The starting design was a 122-residue nanobody directed at Nit79A3_2371, a UPF0125 protein from an unclassified Nitrosomonas. It sat with its CDR3 loop along a target strand and its CDR2 loop against a helix. All structures and effects on binding described here came from computational prediction, not from laboratory measurement.

Target sequence: MTVFFQVEIVYALPHIQILEKLDVSAGCTVEQAIRRSGILDRFPEIDLIKNQLGIFGKFAQPGTHLQPNDRIEIYRPLIIDPKETRRIRAKKSLHLESRR

Starting design: EVQLVESGGGVVQPGGSLRLSCAASGFTLSTHTMYWYRQAAGIERELIASIGVDGSPEYADSVKGRFTISRDNSENTMYLQMNSLRAEDTGLYYCVKKGFYIIIEGYYPDVWGQGTLVTVSS

Modelled complex:
């Protein structure tokens, strides 16, 4: 039997925090939820190999299975790349405009 | 303004088929997970299908194998193909975009369409 439950995905940028709701089925992993949500298309700088991931402040692997009401956290890379900084700023501006 | 408009509902015999449409405006449908819910009289709303941005579908057991969710990105429209319809499929069908939060701007609630009625004669 398929059971749907809600999770949240958070992506924290220096000056803005994005939180999105998503319903997933039992057996869904952190990586699967992230890919289904479309956050990778909206923030192409996110790289699941380079960005650390968490659930409620604890480190999580892409293959970690989700539980109801989990909050998936996508952390910024610790190393600052000038190209990455430009992309993050451009995406932040575009994201704010799309909500008008 | 974000809007969702369902269409394609109607009266159909058991075993029949219908194709529902959900036209989106004010946002790009293909960049968000999208959902179909239904509500029969006297029953709570039921999530029956979803389509991820990656194109992956998920279905409730009650419709699996009979319903197919899809989208046409060029028309900014999502579809629900309903085959082998049964009396228990009767209800009001909604498409939904889930809400989100931007710390600077606040909360943006779930957006629901007005619904399209499907009646399967018993």

Residues are numbered sequentially along each chain, without an antibody numbering scheme. In CDR3, binder Y101 and I103 paired their backbones with those of target L19 and Q17, while binder D110 formed a salt bridge with target K21. Binder Y35, Y37 and K98 converged on target D23. At the helix, target R36 was surrounded by binder T33, S50, V53, D54, S56 and E58.

## Variant 1: T31Y

Against the starting design, T31Y was predicted to leave the nanobody a poorer binder. In CDR1, T31 had hydrogen-bonded through its backbone to target R42. The aromatic ring may have been hard to accommodate, but the variant could not be placed reliably on the target, so the cause remained uncertain. The start remained the working design.

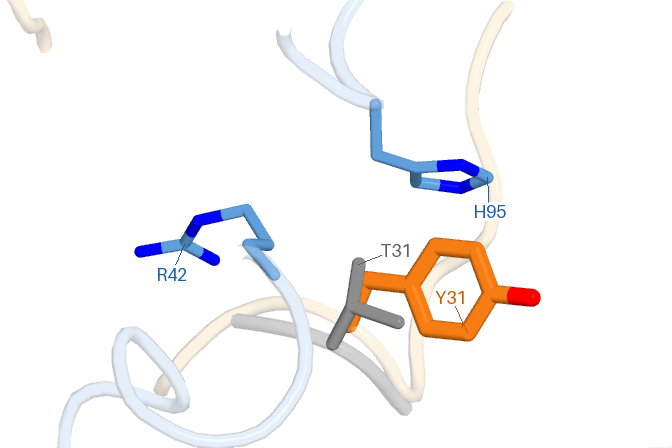
T31Y beside target R42 and H95, with the old side chain in gray, the new one in orange and target residues in blue. Only one of the repeated predictions is pictured each time, with dashes for its possible hydrogen bonds; the text follows the consensus of the predictions, so the two can differ.

## Variant 2: Y35I and Y101R

For Y35I with Y101R, the prediction was far worse binding, and the pair was dropped. Y35 in CDR1 had rested against target D23 and hydrogen-bonded to its backbone, while Y101 had paired with target L19. No dependable complex emerged. Isoleucine lacks tyrosine's hydroxyl, a plausible cost, but either mutation could have been responsible.

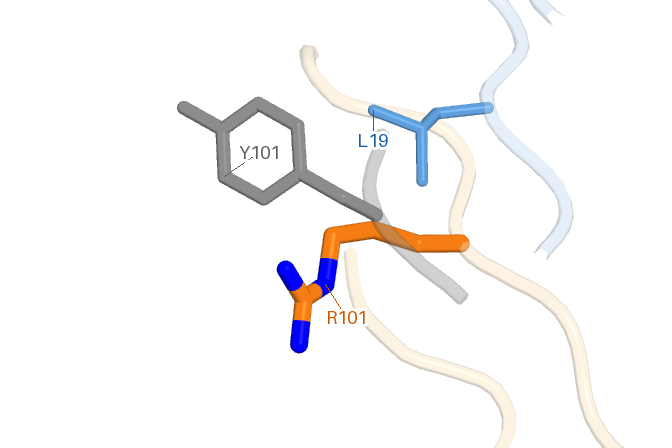
Y101R shown with target L19.

## Variant 3: E58Y and K98H

After E58Y and K98H, the computed affinity was far lower, and neither was kept. E58 had contacted target F4 and R36 and hydrogen-bonded to S25, while K98 in CDR3 had formed a salt bridge with target D23. Exchanging flexible, charged side chains for rings may have disturbed either site, although the new geometry was too uncertain to tell.

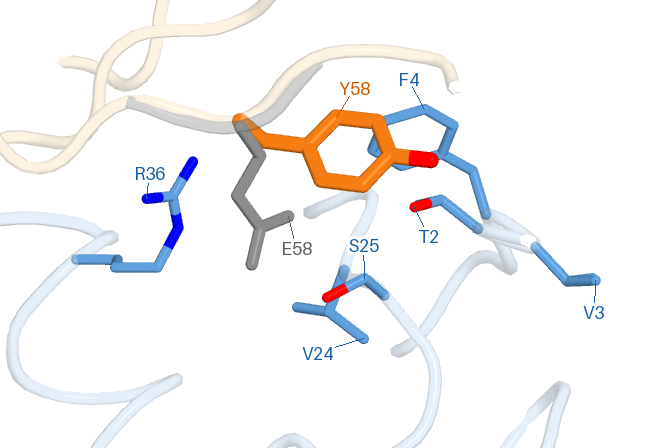
E58Y laid onto the earlier design's pose, near target F4, S25 and R36.

## Variant 4: Y59S

Y59S moved predicted binding in neither direction, and tyrosine stayed. This CDR2 residue had only grazed target T2 and F4, and serine still brushed F4. Elsewhere, binder E58 lost its packing against target R36, and binder K64 its hydrogen bond to target T2, apparently at little cost.

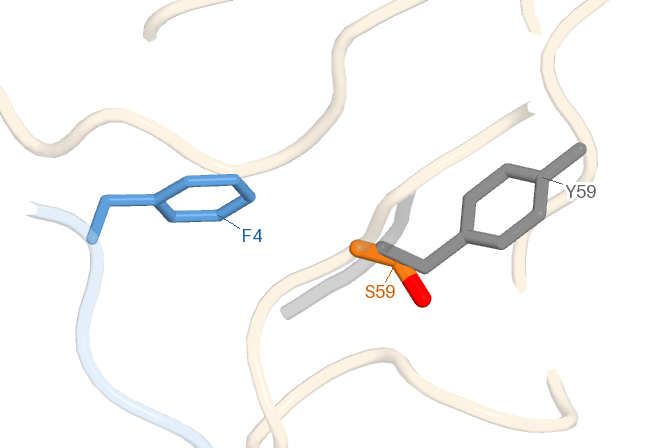
Y59S shown with target F4.

## Variant 5: Y101I

The Y101I variant was expected to bind about equally well and was not adopted. Isoleucine preserved the backbone hydrogen bond with target L19 and added packing against it, while binder I103 lost its packing against target I16. A main-chain bond needs no particular side chain, which probably explained the tolerance.

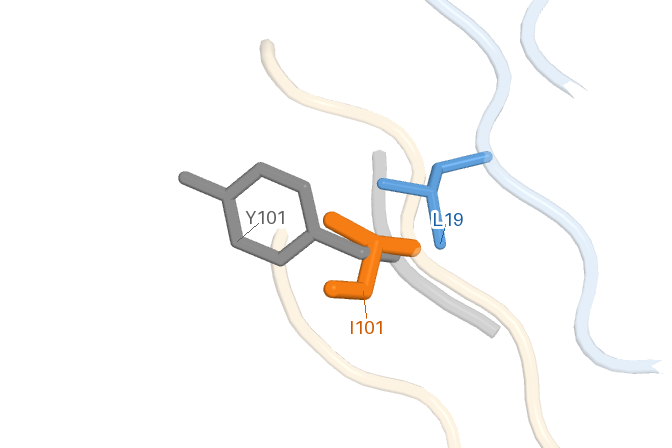
Y101I beside target L19.

## Variant 6: S50R and E58V

Against the working design, S50R with E58V was predicted to give a far poorer binder, so both were discarded. S50 had hydrogen-bonded to target R36, and E58 had lain against that same arginine. Adding a positive charge while removing a negative one could have repelled R36, but there was no trustworthy model of the complex to confirm this.

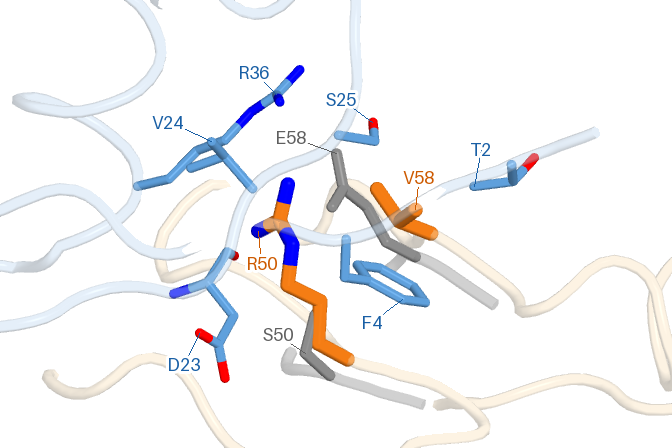
S50R and E58V among target F4, D23, S25 and R36.

## Variant 7: V53Y and E105Y

For V53Y with E105Y, the computed verdict was worse binding, and the working design stood. V53 had made a backbone hydrogen bond with target R36 and nestled against R36, S37 and G38, whereas E105 in CDR3 had no consistent partner. That made position 53 the likelier source of trouble, though the variant's placement was uncertain and the mutations were not separated here.

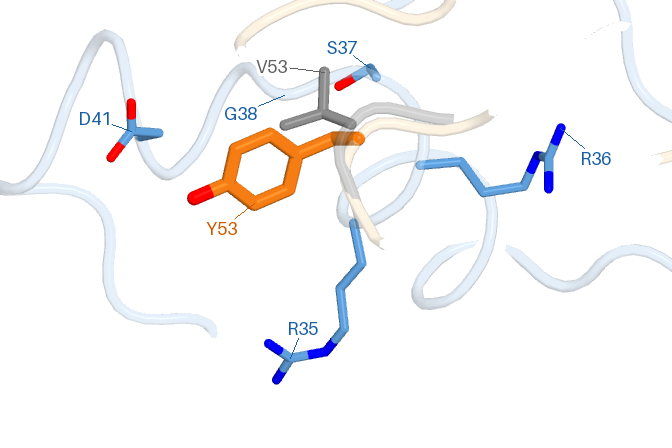
V53Y near target R35, R36, S37, G38 and D41.

## Variant 8: I103S

After I103S, the predicted affinity was far higher. Isoleucine had leaned on target I16 and Q17. Serine gave up the I16 contact but kept the packing and backbone pairing with Q17, and added a hydrogen bond to that residue's backbone. Binder Y101 also gained packing against target L19. A small hydroxyl side chain seemed to secure CDR3 to the strand's polar edge better than a branched hydrocarbon could. This variant became the working design.

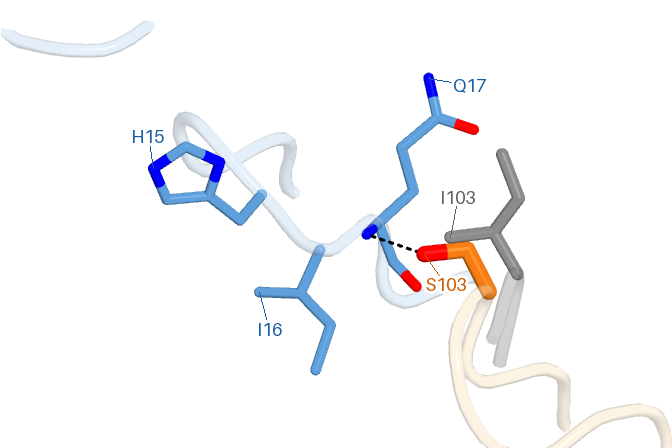
I103S alongside target H15, I16 and Q17.

## Variant 9: T33W and G99D

T33W with G99D sent modelled binding sharply downward, and both were set aside. T33 in CDR1 had touched target L22 and hydrogen-bonded to the backbone of R36, while G99 in CDR3 had skimmed target E20 and K21. Both mutations enlarged small residues close to the target, so crowding was a reasonable inference, though no reliable arrangement was obtained.

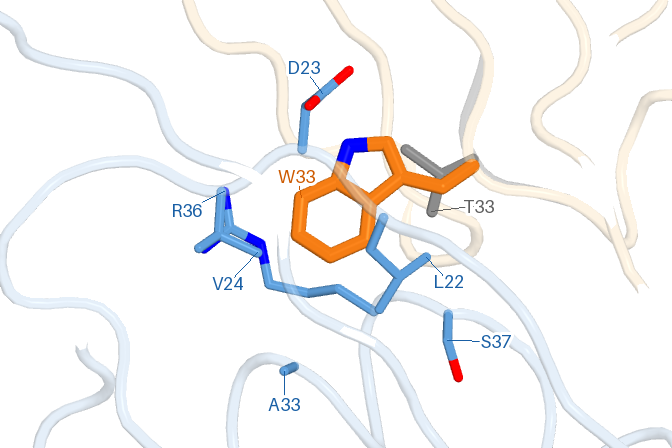
T33W among target L22, D23, V24, A33, R36 and S37.

## Variant 10: Y101W

The Y101W variant was predicted to bind about as well as the working design, which kept its tyrosine. Tryptophan maintained the backbone bond and packing with target L19 and also reached target Q17. As with isoleucine, the extra contact brought no clear benefit, again suggesting that the backbone mattered most here.

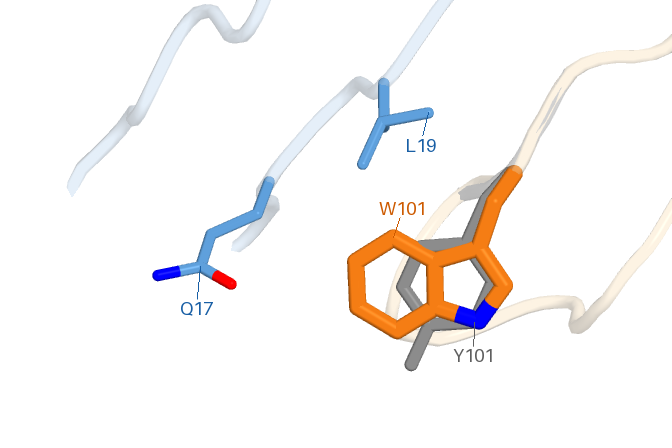
Y101W beside target Q17 and L19.

## Variant 11: K98Y and I104S

Compared with the working design, K98Y with I104S was predicted to make a better binder, and both were carried forward. Tyrosine replaced the salt bridge to target D23 with a hydrogen bond and lay against target K21 and D23, while framework Y37 lost its own bond to D23. In CDR3, S104 retained only a trace of isoleucine's contact with target I16. The ring's broader packing may have helped, but its contribution could not be separated from the serine's.

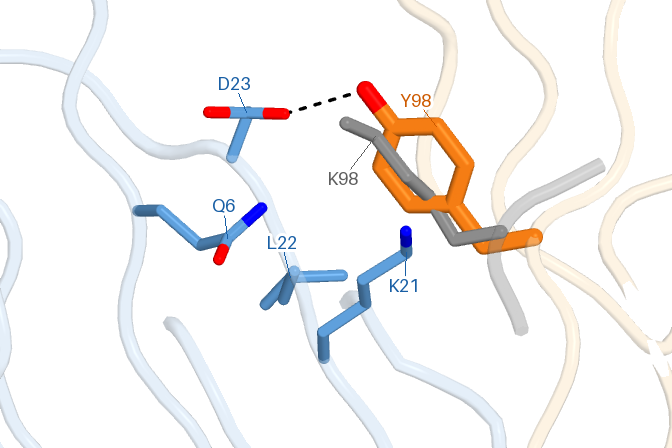
K98Y near target Q6, K21, L22 and D23.

## Variant 12: F100I

For F100I, the prediction was no real difference, and phenylalanine stayed. In the working design, this CDR3 residue made only glancing contact with target L19 and E20. Isoleucine settled against target I18 and E20, and the contacts did not explain why that closer fit brought no gain.

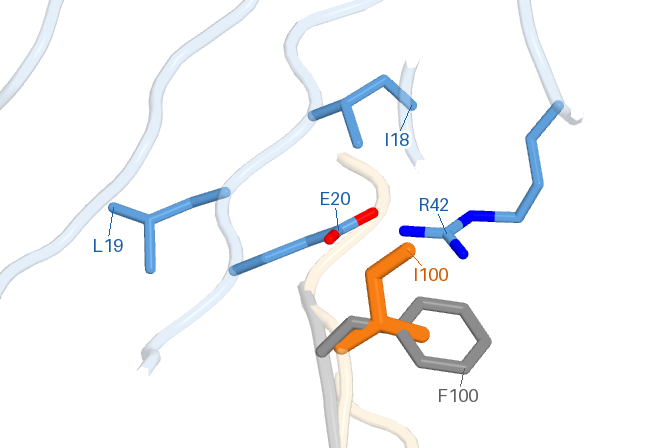
F100I with target I18, L19, E20 and R42.

## Variant 13: V53Y

After V53Y alone, the computed affinity was lower, and the mutation was rejected. Tyrosine kept the backbone bond with target R36 and the contact with G38, and reached target D41 with packing and a hydrogen bond. However, valine's packing against R36 and S37 disappeared, as did that of binder D54 against R36. The large ring may have loosened the fit of CDR2 around the arginine, even though binder E58 gained contact with it.

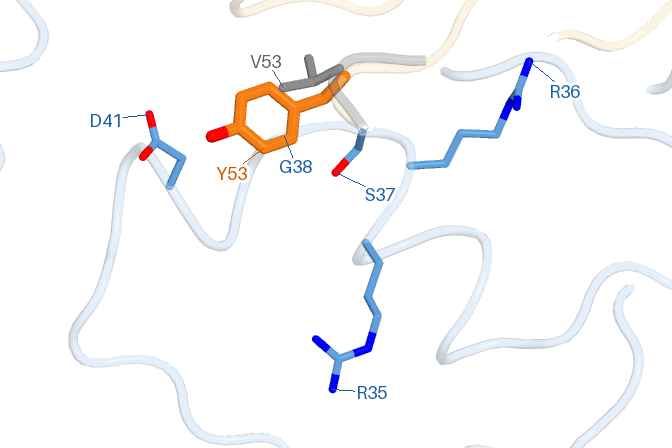
V53Y with the old binder laid onto the new pose, near target R36, S37, G38 and D41.

## Variant 14: V53A

V53A moved predicted binding upward and entered the working design. Alanine surrendered valine's packing against target R36, S37 and G38, keeping just the backbone bond with R36. The gains appeared elsewhere, as binder T31 closed against target D41 and R42, and binder E58 against R36. A smaller side chain probably let the neighbouring loops seat better, a reading that also fitted the result with tyrosine.

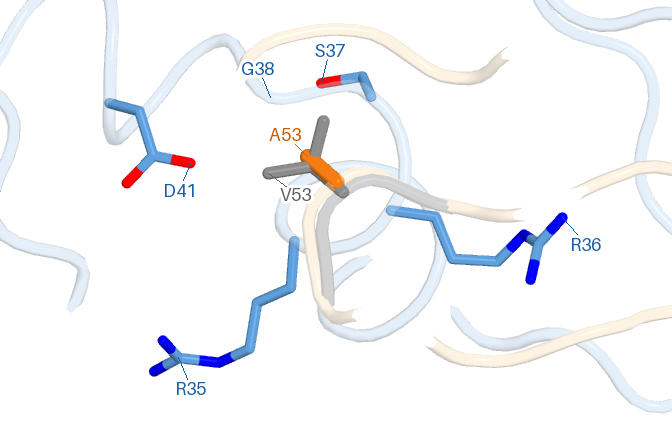
V53A near target R35, R36, S37, G38 and D41.

## Variant 15: T31G and Y98K

The variant carrying T31G and Y98K was expected to bind worse and was not retained. Glycine kept the backbone bond to target R42 but lost threonine's packing against D41 and R42. Lysine still touched target K21 and restored the salt bridge with D23, and the bond from binder Y37 to D23 returned. These recoveries were apparently insufficient, although the decline could not be assigned to one mutation.

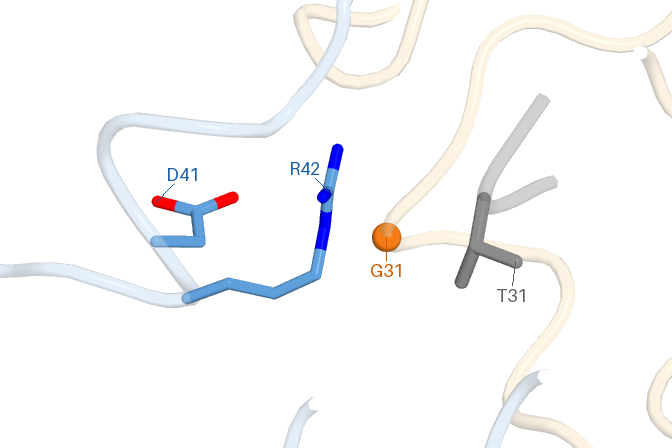
T31G beside target D41 and R42.

## Variant 16: T31R

Against the working design, T31R was predicted to leave binding essentially unchanged, so threonine remained. Arginine preserved the backbone bond and packing with target R42, and traded packing against target D41 for a hydrogen bond to its backbone. It also touched target R99, where repulsion between like charges may have offset any benefit.

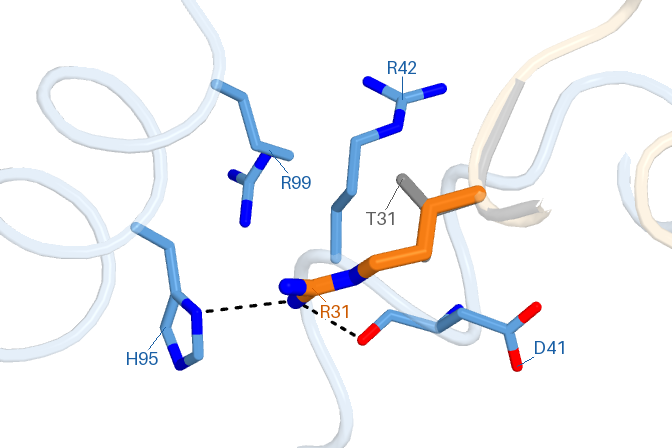
T31R with the old binder laid onto the new pose, near target D41, R42, H95 and R99.

## Variant 17: Y35R and D54Y

For Y35R with D54Y, the computed verdict was far worse binding, and neither was kept. Y35 had engaged target D23 through packing and a hydrogen bond to its backbone, while D54 had rested against target R35 and R36. The variant had no convincing placement. Losing the ring beside D23, or the negative charge beside the arginines, could each have contributed.

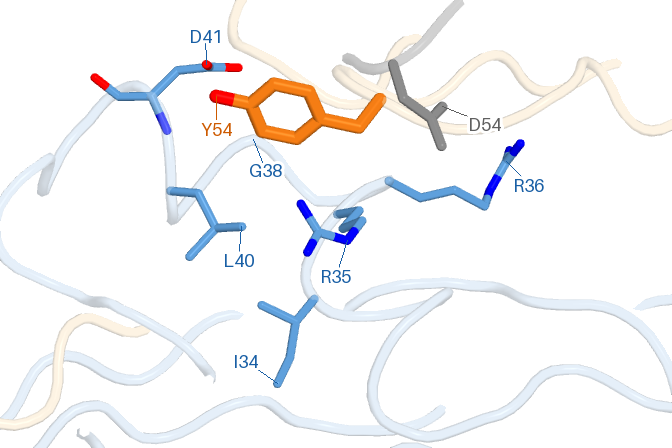
D54Y laid onto the earlier design's pose, near target R35, R36, G38 and D41.

## The resulting design

The best design overall was variant 14, which carried V53A, K98Y, I103S and I104S. It was predicted to bind far better than the start, and its interface was modelled with confidence.

Final design: EVQLVESGGGVVQPGGSLRLSCAASGFTLSTHTMYWYRQAAGIERELIASIGADGSPEYADSVKGRFTISRDNSENTMYLQMNSLRAEDTGLYYCVKYGFYISSEGYYPDVWGQGTLVTVSS

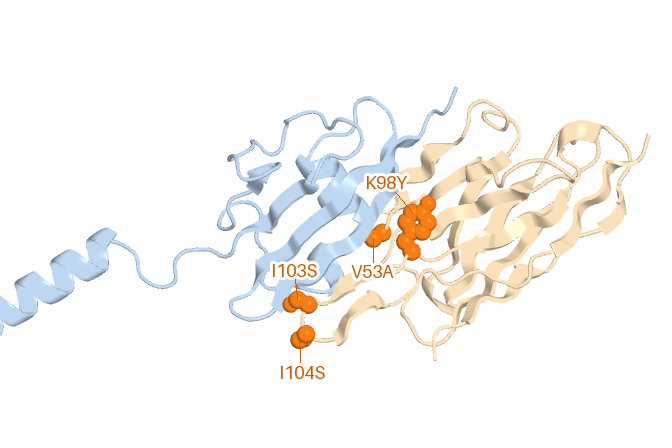
The whole final complex, with the target in pale blue, the binder in pale orange and side chains that differ from the start as orange spheres.

Along the target strand, the predictions favored CDR3 backbone pairing with Q17 and L19, supported by a small hydrogen-bonding serine at binder position 103, the largest gain from any single mutation. Binder position 101 accepted tyrosine, isoleucine or tryptophan, and extra packing there or at 100 offered little. Around target K21 and D23, the favored arrangement used binder Y35, Y98 and the acidic D110, although Y98 was only ever introduced together with S104.

At the helix, the predictions favored enclosing target R36 with small polar side chains at binder positions 33, 50 and 56, acidic ones at 54 and 58, and alanine at 53. Near target R42, threonine or arginine served at binder position 31. The clearest thing to avoid was tyrosine at 31 or 53. Paired mutations also cautioned, less specifically, against replacing binder Y35, enlarging binder T33 and G99, or making the binder surface around target R36 less acidic.